The target is a MoaD/ThiS family protein from a Marinimicrobia bacterium.

Target sequence: MTSSANTRISVNIRLNAQMTDILGTNRLTVNVDESSTVSDVKEEIKKNHPSIEIHLDGTLPVISGTMVNPDQVVEKGQEIAFLSPAAGG

Starting nanobody (both chains are numbered sequentially): QVQLVETGGGLVQAGGSLRLSCAASGNSFSLYSMGWYRQAPGKQRELVAAISTGGTTNYADSVQGRFTISRDNAKNAVYLQMNSLTPEDTAVYFCNALRILSDDYSDPYHYWGQGTQVTVSS

Structure prediction before any mutation:
């Protein structure tokens, strides 16, 4: 029998300064089903770290230094940053 | 350090086309990923299109196949070609530039333009 298509994958999260101050770390590892989106990853972070839920809302997702759509499918081992939308003020 | 100025917005009939331009001032344009966001009244700002330093593009589902982002590093410019416009595309469109140095997500180089209004009449 072949394996299920819903294999679990790990993605790596980089946090902005505010969320880093709250959690005491600038990095998280998040496990999601294969074919999960950036939005799904954000929801998983909120479940595991409710203290940053309101700060994670409104952040802009970035993969490989480029802005991405929340509906983009994530891949195993990707690093996803959630940046503040404000620019200098 | 970097200033972004959008042009090309305006009033257009549904089904029409517009081309937005974003002129960047400052050094090292080729090291920034670029994007277009939009915000309609009463709605959250949403990503429309992004283009990496290497030219890889991504689009919001709502504009896929109708909008094309491109960049010209020699002219320090990024463009958004918008075809088959509908009233739902009415928004202020913002140019965005992003550069993250050496794994430093606490203080990225992140700049926004002032925006250009696009209005699509039925």
């Amino acid at each position: 029998m072949t394996s299920s298509a819903n294999t679990r994958i790990s993605v790596n999260i980089r946090l902005n300064a505010q969320m880093t101050d709250i959690l005491g770390t600038n990095r998280l590892t998040v496990n999601v089903d294969e074919s999960s989106t950036v939005s799904d990853v954000k929801e998983e972070i909120k479940k595991n770290h409710p203290s940053i839920e309101i700060h994670l809302d409104g952040t802009l997702p970035v993969i490989s230094g480029t802005m991405v759509n929340p509906d983009q499918v994530v891949e195993k081992g990707q690093e996803i940053a959630f940046l503040s939308p404000a620019a200098g003020g | 350090q970097v200033q972004l100025v959008e042009t090309g917005g305006g009033l257009v009939q549904a089904g029409g086309s517009l081309r937005l331009s974003c002129a960047a001032s400052g050094n090292s344009f080729s090291l920034y990923s670029m994007g277009w966001y939009r915000q309609a009244p009463g709605k959250q700002r949403e990503l429309v299109a992004a283009i990496s330093t290497g030219g890889t593009t991504n689009y919001a589902d709502s504009v896929q196949g109708r909008f094309t982002i491109s960049r010209d590093n020699a002219k320090n410019a990024v463009y958004l070609q918008m075809n088959s416009l509908t009233p739902e595309d009415t928004a202020v469109y913002f140019c965005n530039a992003l550069r993250i140095l050496s794994d430093d997500y606490s203080d990225p180089y992140h700049y926004w333009g002032q925006g250009t209004q696009v209005t699509v009449s039925s």

All structures and binding effects here, however plausible, are computed rather than measured.

## Round 1: Y109W

The binder's Tyr109, in CDR3, has no stable target contact. Modeling suggests that Y109W loosens binding relative to the starting design, which remains the incumbent. Tryptophan finds no partner either, so its larger ring apparently adds nothing in this pose, and the binder's Ser33 loses its packing on target Thr66.

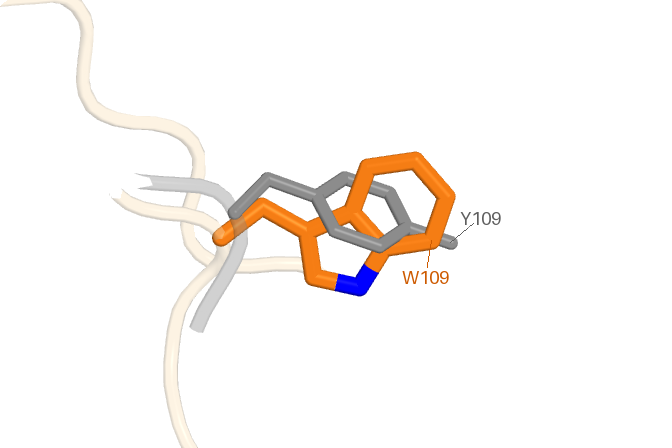
Y109W, with the old side chain gray and the new one orange; target residues, blue in these close-ups, are too distant to appear. Each close-up shows one of several predicted models, with close polar atoms joined by dashes; some don't hold up in repeat predictions, and the text doesn't count them.

## Round 2: S52F/Y105D/H110N

The binder's Ser52, in CDR2, rests on target Thr66. Its Tyr105 lies against target Arg14, Ala81 and Leu83 and hydrogen-bonds to Glu79, while its His110 grazes target Leu60 and Ser84 through Ala86. Of incumbent and variant, the incumbent is predicted to bind far better. No reliable pose emerges, and the three substitutions cannot be separated.

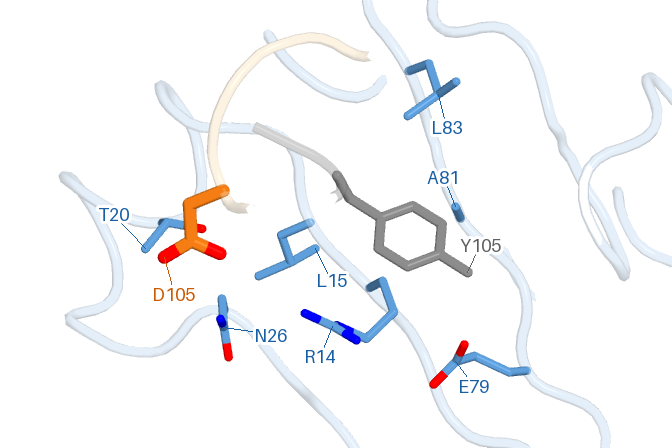
Y105D laid onto the earlier pose, near target Arg14, Glu79, Ala81 and Leu83.

## Round 3: S33Q/L98F/D103N

In the binder, Ser33 of CDR1 hydrogen-bonds to the target's Gly65 backbone and touches Thr66. Leu98 meets target Val62, Met67 and Leu83, and Asp103 forms a salt bridge and backbone hydrogen bond with target Arg14. Together, the substitutions severely impair predicted binding. The complex is uncertain, but crowding and the lost charge pair are plausible causes.

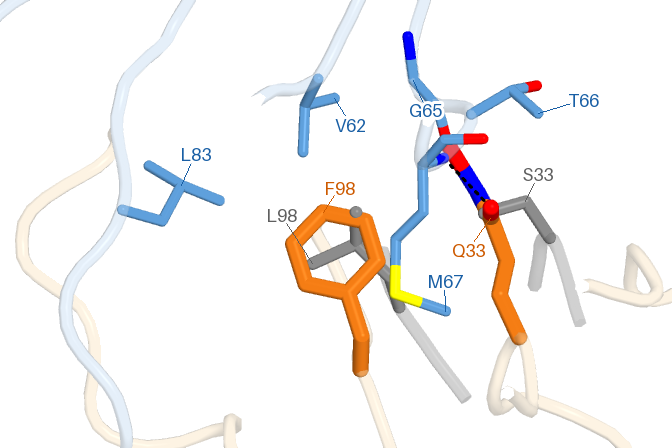
L98F and S33Q beside target Val62, Gly65, Thr66, Met67 and Leu83.

## Round 4: G35K/S52A/Y105W

The binder's Gly35 just brushes target Met67, and Ser52 and Tyr105 sit as before. The computed effect on binding is strongly detrimental. No dependable pose is found, though a charged lysine would probably suit the hydrophobic Met67 surface poorly.

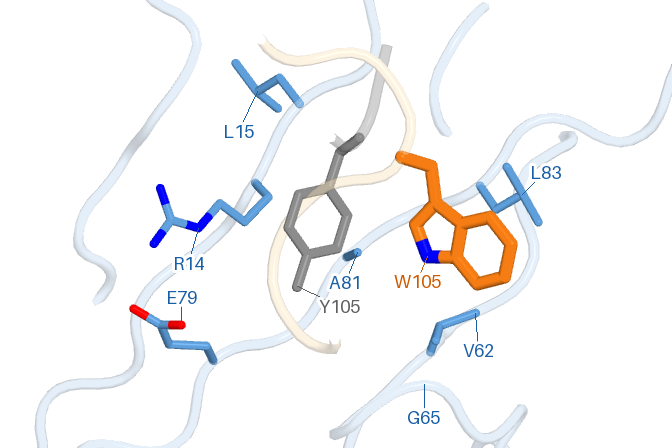
Y105W among target Arg14, Glu79, Ala81 and Leu83.

## Round 5: S33A/G35I/Y111W

The binder's Ser33 holds target Gly65 and Thr66, Gly35 is near target Met67, and Tyr111 has no lasting contact. With these substitutions, the modeled hold loosens. The pose shifts: the binder's Ile35, Leu47 and Ala50 meet target Leu60, while its Tyr37 and Leu47 leave Met67. Ala33 and Trp111 find no steady partner. The new packing apparently cannot replace the original grip and the serine's hydrogen bond.

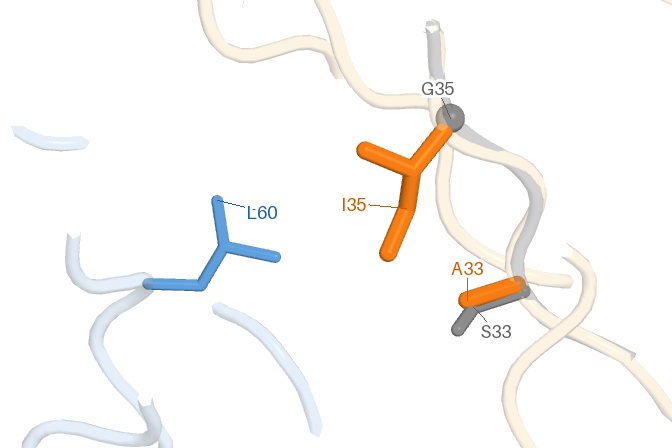
S33A and G35I near target Leu60, with the old binder laid onto the new pose.

## Round 6: M34R/Y105S/Y111D

The binder's Met34 scarcely reaches target Met67, Tyr105 covers the target's Arg14 patch, and Tyr111 lacks a partner. Modeling suggests much looser binding than the incumbent's, with no trustworthy pose. Position 34 usually points into a nanobody's core, so arginine could disturb the fold, although this round does not isolate it.

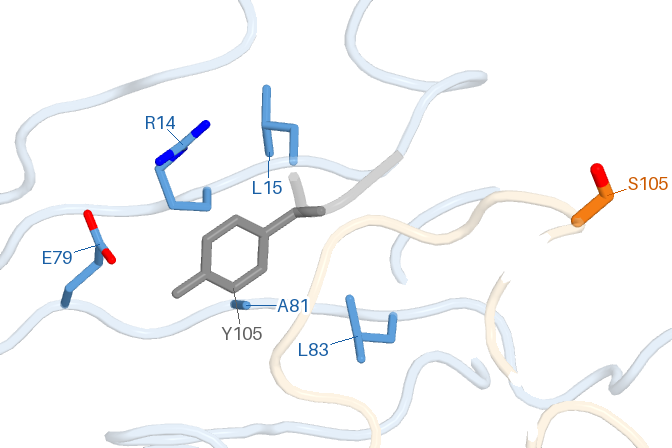
Y105S laid onto the earlier pose, near target Arg14, Glu79, Ala81 and Leu83.

## Round 7: N96F/Y105D/S106D

In CDR3, Asn96 touches target Met67, Tyr105 spans target Arg14, Ala81 and Leu83, and Ser106 touches target Ala17. Neither variant nor incumbent is clearly the better predicted binder, so the incumbent stays. Phe96 reaches target Leu60 as well as Met67, Asp106 adds target Asn16, and the binder's Asp105 and Ser102 form backbone hydrogen bonds with target Arg14. These gains may offset the missing ring, which is evidently dispensable in this combination.

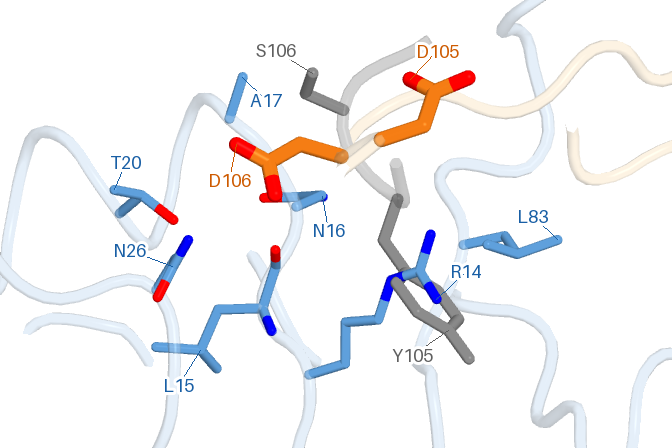
Y105D and S106D near target Arg14, Asn16, Ala17 and Leu83.

## Round 8: S102G

The binder's Ser102 has no persistent target contact. Introducing glycine has essentially no effect on predicted binding and is not kept. Gly102 also stays clear of the target, and a new salt bridge from the binder's Asp103 to target Arg27 brings no evident benefit.

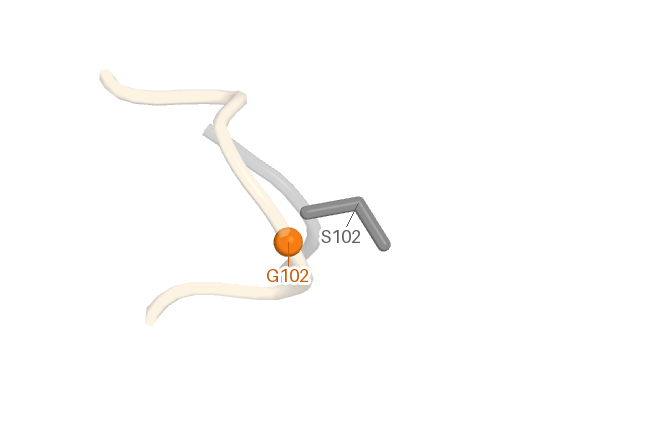
S102G, with no target residue close enough to draw.

## Round 9: S52G/D103E/S106D

The binder's Ser52, Asp103 and Ser106 contact target Thr66, Arg14 and Ala17, respectively. The predicted effect is detrimental, and the pose is uncertain. Asp106 was tolerated in round 7, so suspicion falls on the lost Ser52 side chain or the longer acid at 103.

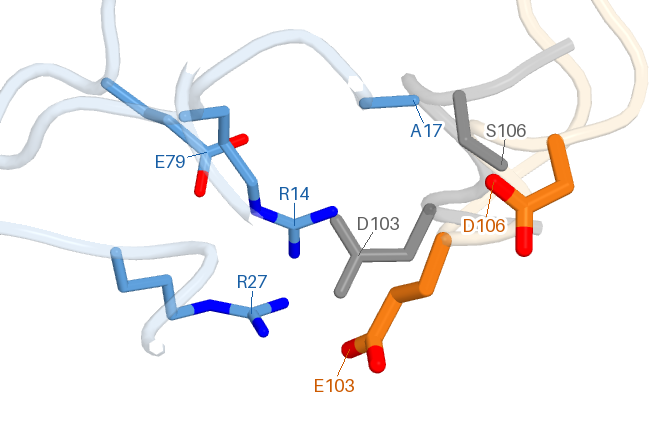
D103E and S106D near target Arg14, Ala17, Arg27 and Glu79.

## Round 10: H110M

The binder's His110 only skims target Leu60, Ser84, Pro85 and Ala86. With H110M, the predicted hold tightens, and this variant becomes the incumbent. Met110 settles against target Leu60, Leu83, Pro85 and Ala86. A flexible, nonpolar side chain probably fits this hydrophobic patch better than a polar ring does.

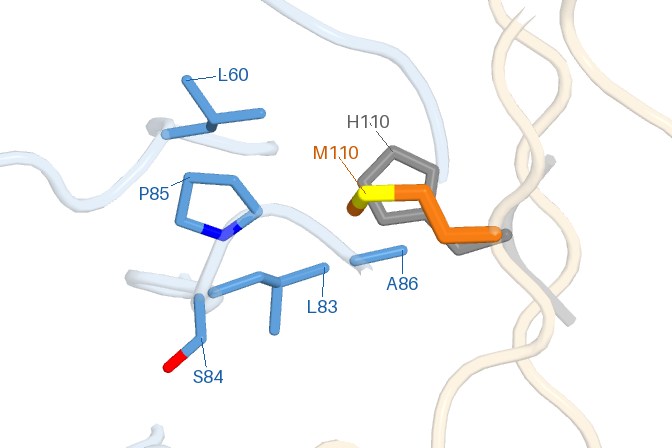
H110M beside target Leu60, Leu83, Ser84, Pro85 and Ala86.

## Round 11: Y105G

The incumbent's Tyr105 packs against target Arg14, Ala81 and Leu83. The modeled complex suggests that Y105G greatly loosens binding. Glycine merely grazes target Arg14 and Asn26, and the binder's Ser106 leaves target Ala17, although the loop gains backbone hydrogen bonds to target Arg14 and Arg27. Unlike round 7, no added packing replaces the ring, which may explain the cost.

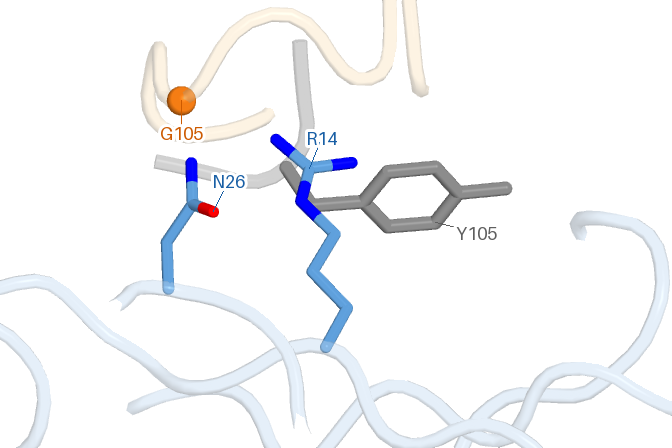
Y105G near target Arg14 and Asn26, with the old binder laid onto the new pose.

## Round 12: L98E/Y105K/P108T

The binder's Leu98, Tyr105 and Pro108 all touch target Leu83, with Leu98 also on Val62 and Met67. Of the two designs, the incumbent is expected to bind far better. The variant has no convincing pose, perhaps because glutamate faces a nonpolar surface and lysine approaches the positive target Arg14.

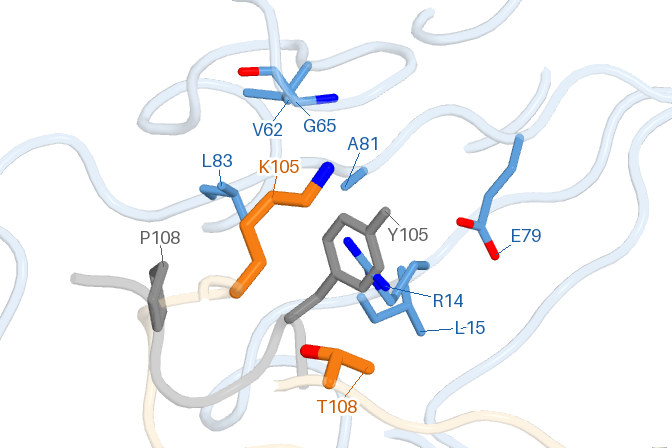
Y105K and P108T near target Arg14, Val62, Glu79 and Leu83.

## Round 13: L98G/P108V/Y109W

The binder's Leu98 covers target Val62, Met67 and Leu83, Pro108 rests on Leu83, and Tyr109 is unengaged. Together, the substitutions improve predicted binding, giving a new incumbent.

The pose shifts. Gly98 makes little contact, but the binder's Ile100 takes over target Val62 and Trp109 reaches target Ala86. The binder's Val108 and Met110 pair backbone to backbone with target Ser84, and its Ser106 does so with target Ala17. Removing the leucine's bulk and freeing the backbone NH that proline lacks may let CDR3 reseat, though no substitution earns the credit alone.

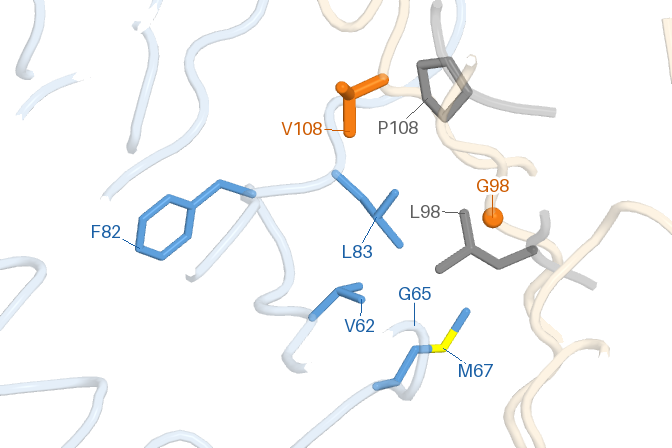
P108V and L98G near target Val62, Met67, Phe82 and Leu83.

## Round 14: S52Y/G98L/Y105F

The incumbent's Ser52 touches target Thr66, Gly98 brushes target Met67 and Leu83, and Tyr105 now packs only on target Arg14. The computed effect is severely detrimental, leaving no reliable pose. Leucine may no longer fit the reseated loop, or tyrosine may crowd target Thr66.

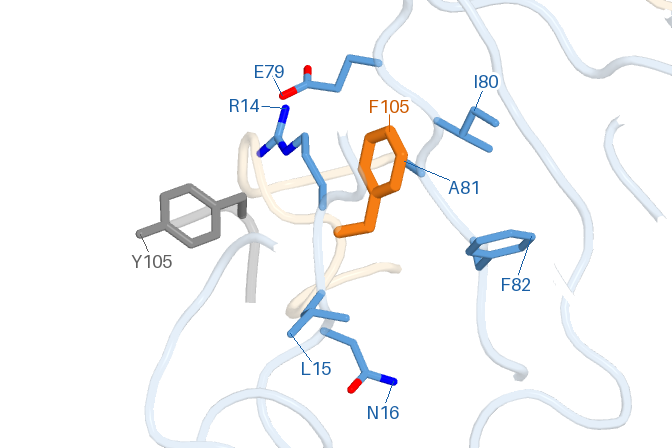
Y105F laid onto the earlier pose, near target Arg14, Asn16, Glu79 and Ala81.

## Round 15: W109Y

The binder's Trp109 lies against target Ala86. With tyrosine restored, the predicted hold loosens sharply and the pose becomes uncertain. Tryptophan was a liability in round 1, so its broad ring seems useful only once the loop brings it to the target.

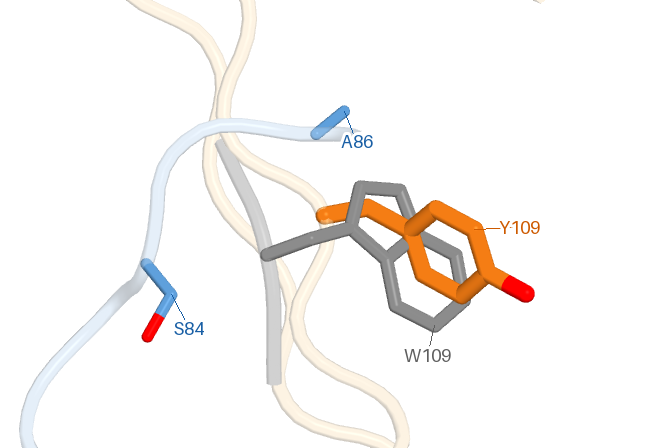
W109Y laid onto the earlier pose, beside target Ser84 and Ala86.

## Round 16: L101R/S102G/D107G

The binder's Leu101 and Ser102 make backbone hydrogen bonds with target Arg14, while Asp107 has no stable contact. Modeling suggests tighter binding than the incumbent's, and all three substitutions are kept. Arg101 retains its backbone bond, Gly102 disengages, and Gly107 grazes target Arg14. The binder's Ile100 gains target Ala81, while its Val108 loses target Leu83 and Ser84. These contacts do not readily explain the gain, though the glycines may ease the loop's turns.

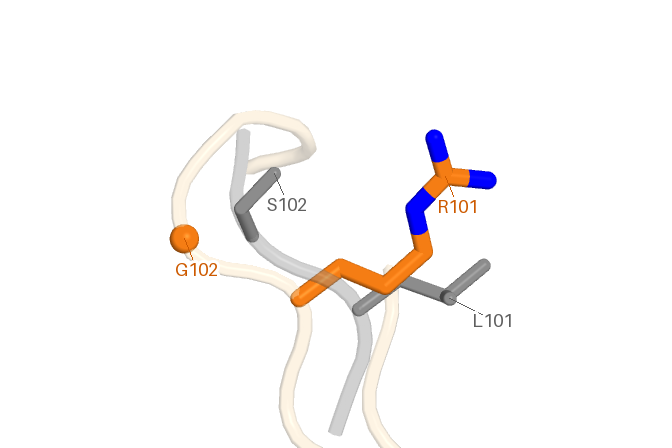
L101R and S102G, with no target residue close enough to draw.

## What the target wants

The best design carries L98G/L101R/S102G/D107G/P108V/Y109W/H110M, all in CDR3. It has a confidently modeled interface and is predicted to bind far better than the start.

Final sequence: QVQLVETGGGLVQAGGSLRLSCAASGNSFSLYSMGWYRQAPGKQRELVAAISTGGTTNYADSVQGRFTISRDNAKNAVYLQMNSLTPEDTAVYFCNAGRIRGDDYSGVWMYWGQGTQVTVSS

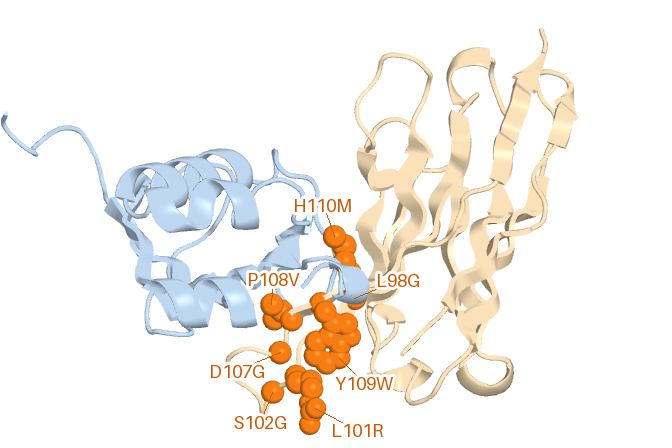
The whole final complex, target pale blue and binder pale orange, with side chains that differ from the start as orange spheres.

The predictions favor preserving the binder's Tyr37, Leu47, Ala50, Asn58 and Asn96 around target Met67, with Tyr37 and Trp112 covering target Leu60. Small polar residues appear to suit binder positions 33 and 52, beside target Gly65 and Thr66. Every replacement there fared worse, although always alongside other substitutions.

In CDR3, the best-supported choices are flexible, nonpolar Met110, which covers target Leu60, Leu83 and Pro85 and pairs with the Ser84 and Ala86 backbone, and Trp109 on target Ala86. That tryptophan is favored in the loop containing Gly98 and Val108, where hydrophobic Ile100 meets target Val62 and Ala81. Target Arg14 is held through backbone hydrogen bonds from binder positions 101 and 104, without the original salt bridge.

The models argue against removing the binder's Tyr105, now on target Asn26, without compensating packing. More tentatively, they disfavor charges facing the target's hydrophobic Met67 and Leu83, and added bulk at binder positions 35 and 98.